Scientist: A glutamate on one of the target's helices sits against the binder's CDR2 backbone. The target is 4a-hydroxytetrahydrobiopterin dehydratase from Polynucleobacter, and the binder is a nanobody, numbered sequentially along its chain.

Target: MRPLSKSNPPNSLNDFIADLPDWQVSADSKVLSREFIFPDFKSAFQFMSLCANLAEELNHHPDWSNSWNRVAVSLTTHSANALTQLDLTMAKTMDQFSKDVLAG

Starting binder: QVQLVESGGGLVQPGGSLRLSCAASGFTISNNIMSWVRQAPGEGFEWVSSIFPRGLKLDGDSAKGRFTTSRDDAKNTLYLQMSNLQPEDTGVYYCATGGLAFIIDEFKSWGQGTQVTVSS

In silico complex, binder last:
């Protein structure tokens, strides 16, 4: 028995982006970007390590860079030439990982 | 054919514990994102937790600190260990797969659910 579907349609891309207030959407709506800032390099690297594990789990990898305590992240799905649910899942999970690292 | 069968639900008093099982057939759970979802009476679905093929676990707010998701790859079975249950945890608990964590509308295969009732 499959649980009943909701009467509302699935969230649109814009609805998912509304759940990501700290991310910027590019002018062509194809890229999500955010810069994460940590107290030190060790915290930034811990965040990146968690995100790397997620990227391997999803087989979906960010375009990102690290400079000292900052991690700049850009997400897109190249095969779709667009944002997909993979990008949204990664962005939301990265937000949580950032909170986890900052809390200690 | 993909099948998911939940079991282990029941009536428990507040503060109690339950262990839910989800026996999977027709596919290998360790190759898939496996999720627990619940539905309280009269409410929509709430994502509870997920475990990823390589072992990453993500927990929803309701699960953090109280629920532990695990799997036994040899038995092809997913588990949810629930502790310190409260009346708000009452609902039908489903296992699901075929989508990404917490994006419930993308889950393609669902079990029939097992009822958890927390009441004095």

Colleague: That glutamate is target E57. The binder's CDR3 lies further along the site, around target Q85 and T89. Every structure and binding outcome here is computed, not measured.

Scientist: Starting in the binder's CDR2, does F52Y diminish binding?

Colleague: No, predicted binding is undiminished. Either ring rests against target L54, E57 and L58, and the hydroxyl finds no new partner. The working design keeps F52.

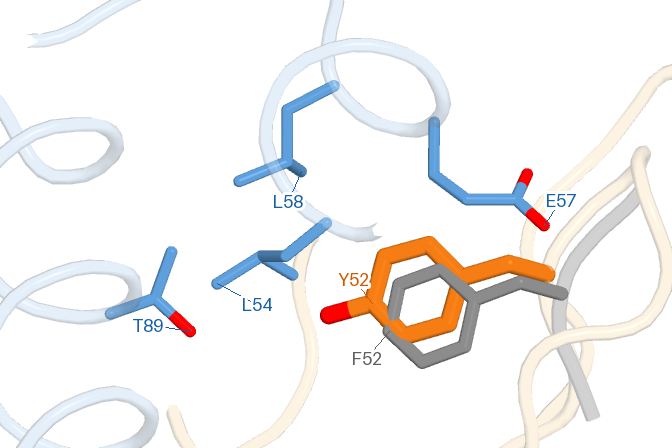
F52Y near target L54, E57 and L58, with the old side chain gray, the new one orange and the target blue. These views use one predicted model apiece and draw its polar contacts as dashes; the text goes by what most predictions agree on, which may be fewer bonds.

Scientist: Would L100V+E106P, in CDR3, make it bind any differently?

Colleague: Yes, far more weakly in the prediction. Leucine reaches target Q85, L86 and T89, the shorter valine only T89. Proline trades target Q85 for P9. The binder shifts, picking up target K6 but losing its salt bridge to E56 and a hydrogen bond to E57.

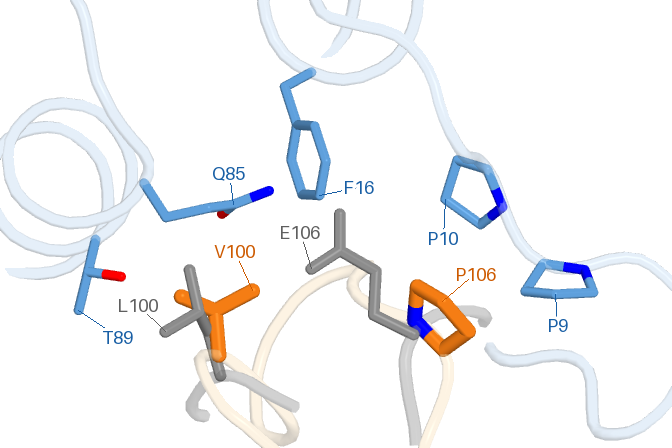
L100V+E106P near target P9, Q85 and T89, with the old binder overlaid on the new pose.

Scientist: Is F52S+F102Y a stronger or a weaker candidate?

Colleague: Much weaker, the modelling suggests, with no reliable placement on the target. Serine removes the ring against target L54, E57 and L58, while tyrosine adds a hydroxyl to the CDR3 ring against T89 and K92. Losing a ring is the more drastic change, but their effects aren't separated.

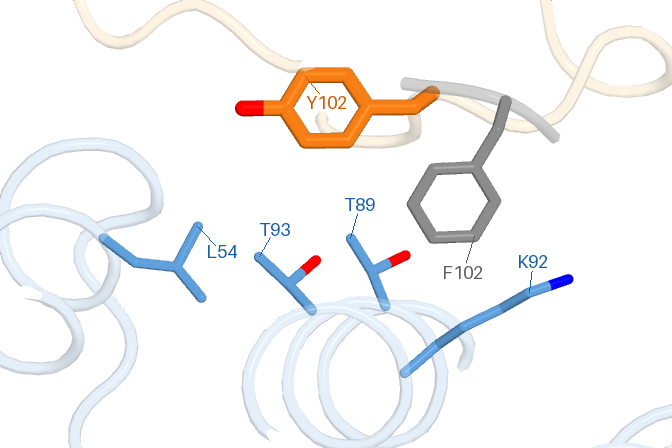
F102Y near target T89, K92 and T93, overlaid on the earlier pose.

Scientist: With L56N+D105W, would binding suffer?

Colleague: Yes, it is predicted to. In CDR2, asparagine still hydrogen-bonds to target E57 and meets F97, but gives up leucine's nonpolar contact with L54. In CDR3, tryptophan extends from target P10 to L4 and F16, and the binder moves. Extra contacts don't guarantee a better fit.

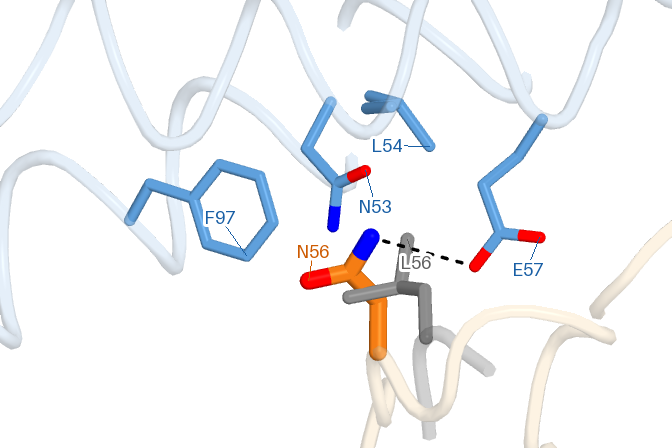
L56N near target L54, E57 and F97.

Scientist: If R54S+I103F were the only difference, would binding remain the same?

Colleague: No, computed binding decreases. In CDR3, phenylalanine adds target L88 to isoleucine's F16 and Q85. In CDR2, serine hydrogen-bonds to target E57 but loses arginine's salt bridge to E56. The pose shifts, and binder G55 and L56 lose their backbone bonds to E57, which may be the cost.

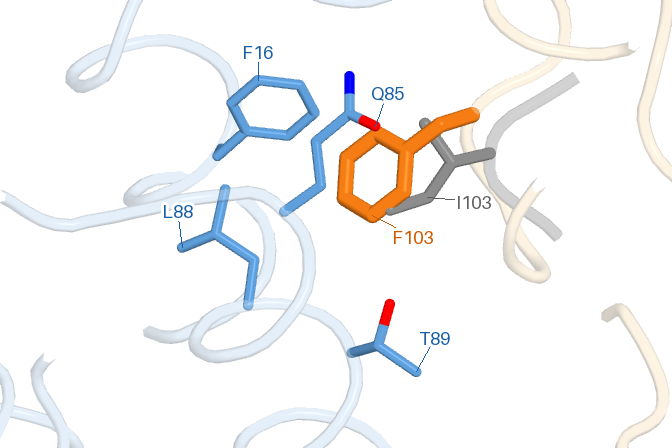
I103F near target F16, Q85, L88 and T89.

Scientist: Is F102E worse at binding than the working design?

Colleague: Yes, far worse by prediction, and no dependable pose emerges. Glutamate might seem a match for target K92, but the ring it replaces presumably covers the nonpolar parts of K92 and T89, which a small charged group does poorly.

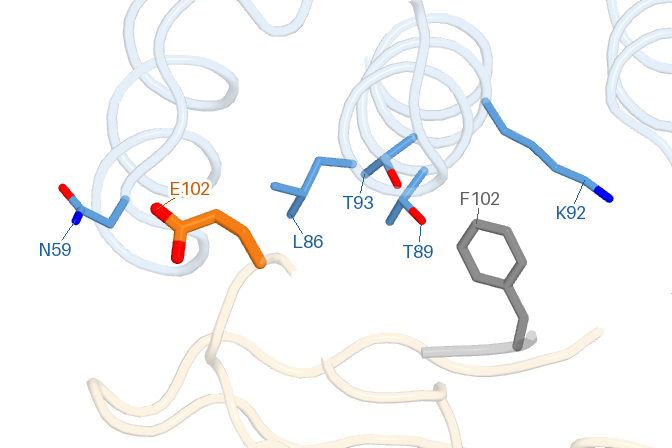
F102E near target T89, K92 and T93, overlaid on the earlier pose.

Scientist: Is binding diminished with I33F+L58F?

Colleague: Yes, modelled binding falls sharply, and the placement becomes uncertain. Binder I33, in CDR1, only grazes target L58, while the binder's own L58, in CDR2, sits against target T93 and F97. Either larger ring could crowd the interface.

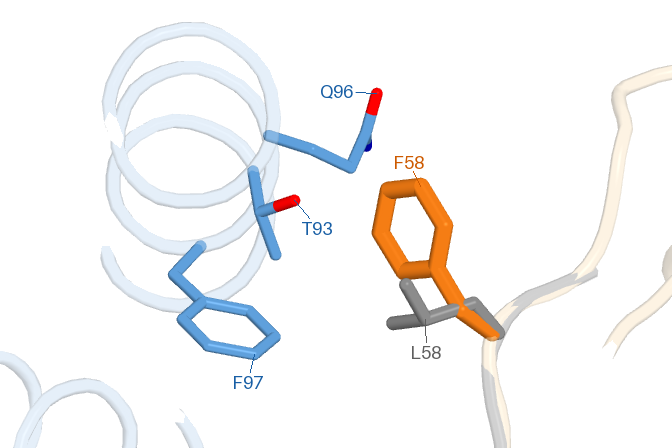
L58F near target T93, Q96 and F97, overlaid on the earlier pose.

Scientist: Would R54K+I103F change binding?

Colleague: Yes, it is predicted to be stronger, and this becomes the working design. Phenylalanine reaches target L88 and T89 as well as F16 and Q85. Lysine loses the salt bridge to target E56, so that bridge looks dispensable. Unlike in the serine candidate, the neighbouring backbone bonds to E57 survive, perhaps letting the larger ring pay off.

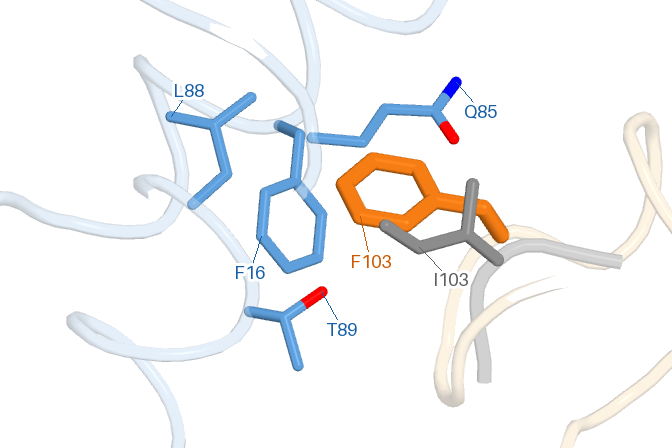
I103F near target F16, Q85, L88 and T89.

Scientist: Is L100E+K108R, in CDR3, stronger or weaker?

Colleague: Far weaker, it seems from the prediction, which settles on no trustworthy pose. Binder K108 only brushes target M1, and arginine keeps its charge. L100 lies against target Q85 and L86, so burying a charge there is the likelier problem.

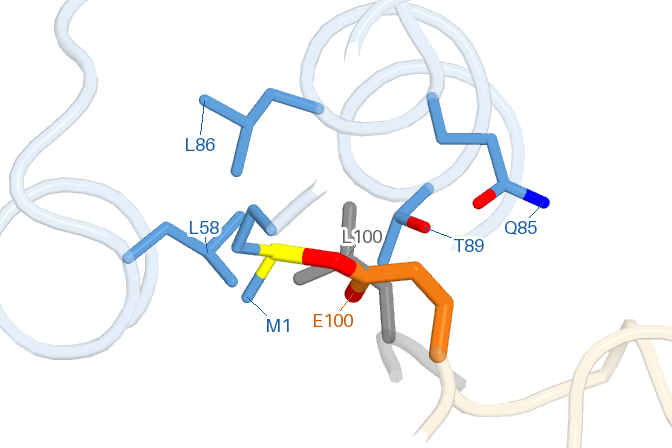
L100E near target Q85, L86 and T89.

Scientist: Would binding suffer with K54L+F102R?

Colleague: Yes, severely in the model, with no credible docking. Leucine removes a positive charge beside target E57, and arginine replaces the ring with a positive charge beside target K92. Both are plausible penalties.

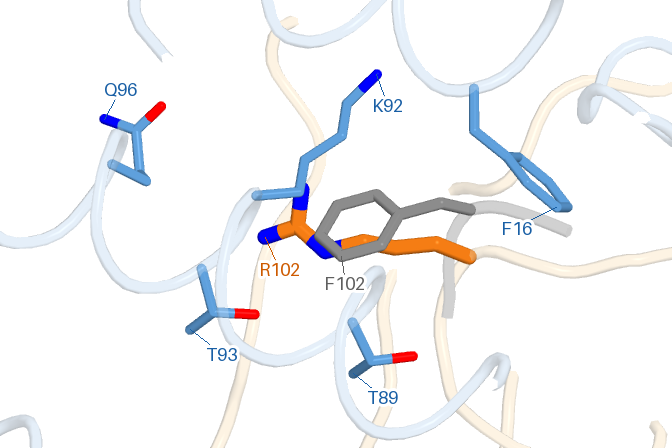
F102R near target T89, K92 and T93.

Scientist: With F102Y+E106D, would binding stay the same?

Colleague: No, it is expected to increase, and the working design takes both mutations. In a shifted pose, tyrosine keeps the ring against target T89 and K92 and hydrogen-bonds to T93. The shorter aspartate turns a simple contact with target Q85 into a hydrogen bond. Either could help, and F52S now looks the likelier culprit in the earlier pairing with F102Y.

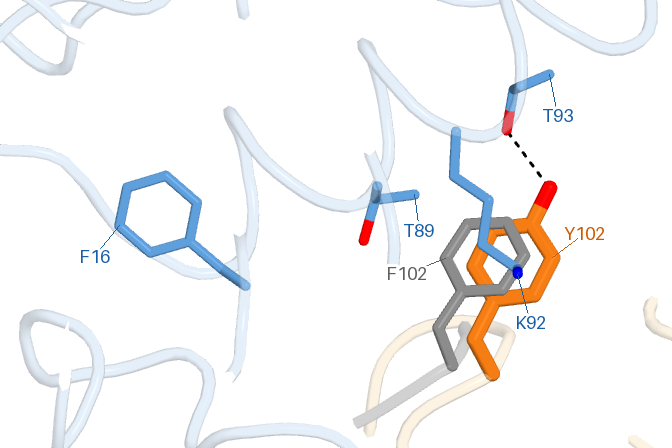
F102Y near target F16, T89, K92 and T93.

Scientist: Is F52L+Y102L worse at binding?

Colleague: Yes, predicted to be much worse. Leucine at 52 keeps target E57 but loses target L58, and leucine at 102 keeps K92 but loses T89 and the bond to T93. The binder shifts, and its G55 lets go of E57. Being nonpolar is apparently not enough at one or both positions.

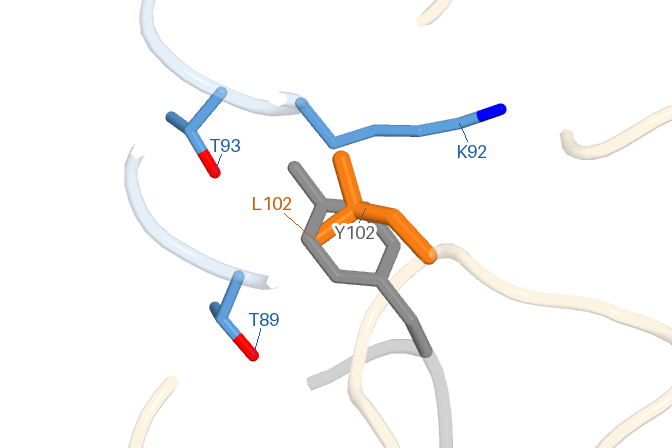
Y102L near target T89, K92 and T93.

Scientist: Does A101L, in CDR3, diminish binding?

Colleague: No, predicted binding is enhanced, and it joins the working design. Like alanine, leucine hardly meets target T89, so its own contacts don't explain the gain. The pose adjusts and binder F52 regains contact with target L54, suggesting an indirect effect.

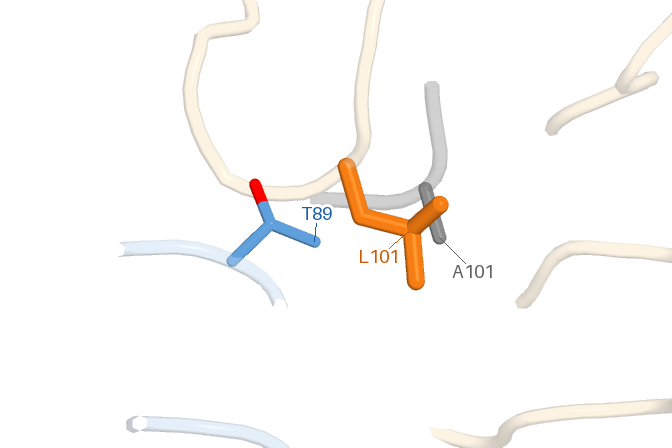
A101L near target T89.

Scientist: Would F52S+L56I bind any differently?

Colleague: Yes, far more weakly as modelled, without a convincing pose. Both original residues cover target L54 and E57. Serine again strips away the ring, and isoleucine's branching near the backbone might disturb the bond to E57.

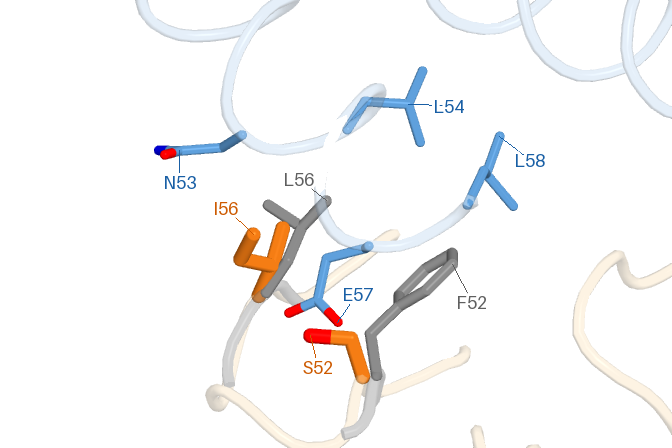
F52S+L56I near target L54, E57 and L58, overlaid on the earlier pose.

Scientist: Is F103Y a stronger or a weaker candidate?

Colleague: Weaker, the prediction indicates. The ring keeps target F16 but leaves Q85 and L88 for P10, and binder K64 and Y102 lose touch with target Q96 and F16, respectively. The hydroxyl probably fits badly in this largely nonpolar spot.

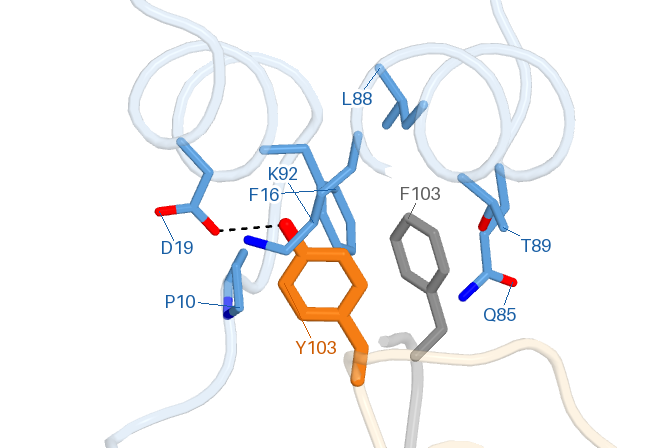
F103Y near target P10, F16, Q85 and L88.

Scientist: And would binding suffer with F103I+D105S?

Colleague: Yes, computed binding drops. Isoleucine retains target F16 and Q85 but falls short of L88, while serine all but loses aspartate's contact with target P9. That fits a preference for phenylalanine, though both mutations may contribute.

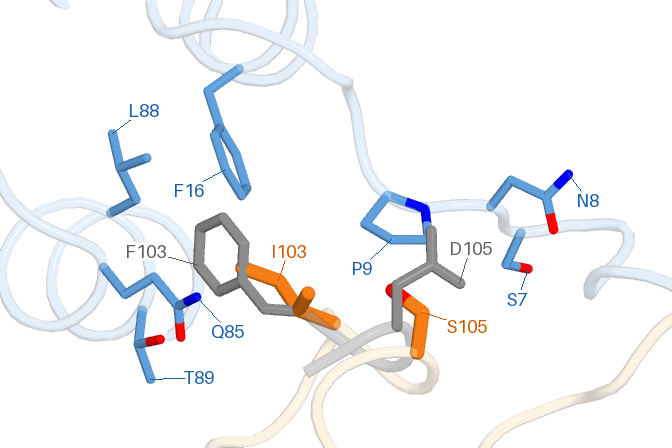
F103I+D105S near target P9, F16, Q85 and L88.

Scientist: So which design is best overall?

Colleague: The one carrying R54K+A101L+F102Y+I103F+E106D. It is predicted to bind far better than the starting nanobody, with a confidently modelled interface.

Final binder: QVQLVESGGGLVQPGGSLRLSCAASGFTISNNIMSWVRQAPGEGFEWVSSIFPKGLKLDGDSAKGRFTTSRDDAKNTLYLQMSNLQPEDTGVYYCATGGLLYFIDDFKSWGQGTQVTVSS

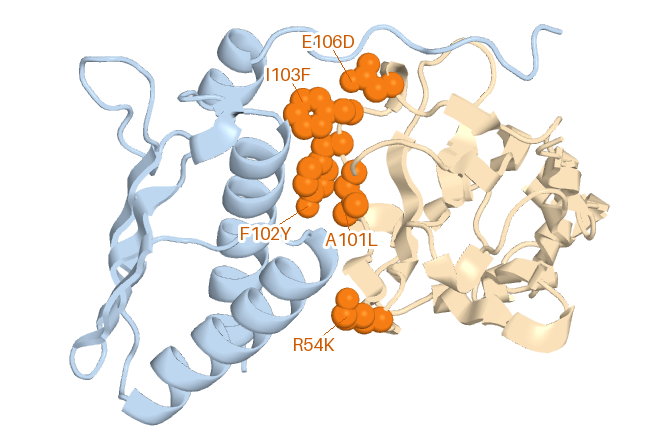
The final complex, with the target pale blue, the binder pale orange and side chains that differ from the start as orange spheres.

Scientist: What does this target want from a binder?

Colleague: In CDR2, the predictions favor an aromatic ring at 52 against target L54, E57 and L58, with the backbone of binder residues 54 to 56 hydrogen-bonded to E57. The best design has lysine at 54 and keeps leucines at 56 and 58.

In CDR3, they favor leucine at 100 against target Q85 and L86, and leucine at 101. Position 102 suits a ring over target T89 and K92, with tyrosine also bonding to T93, and 103 suits plain phenylalanine against target F16, Q85 and L88. Aspartate at 106 offers a hydrogen bond to target Q85.

They argue most clearly against glutamate at 102 and tyrosine at 103. On the evidence of paired mutations, they also disfavor losing the ring at 52, shortening or charging 100, and adding bulk at 33 and 58 together.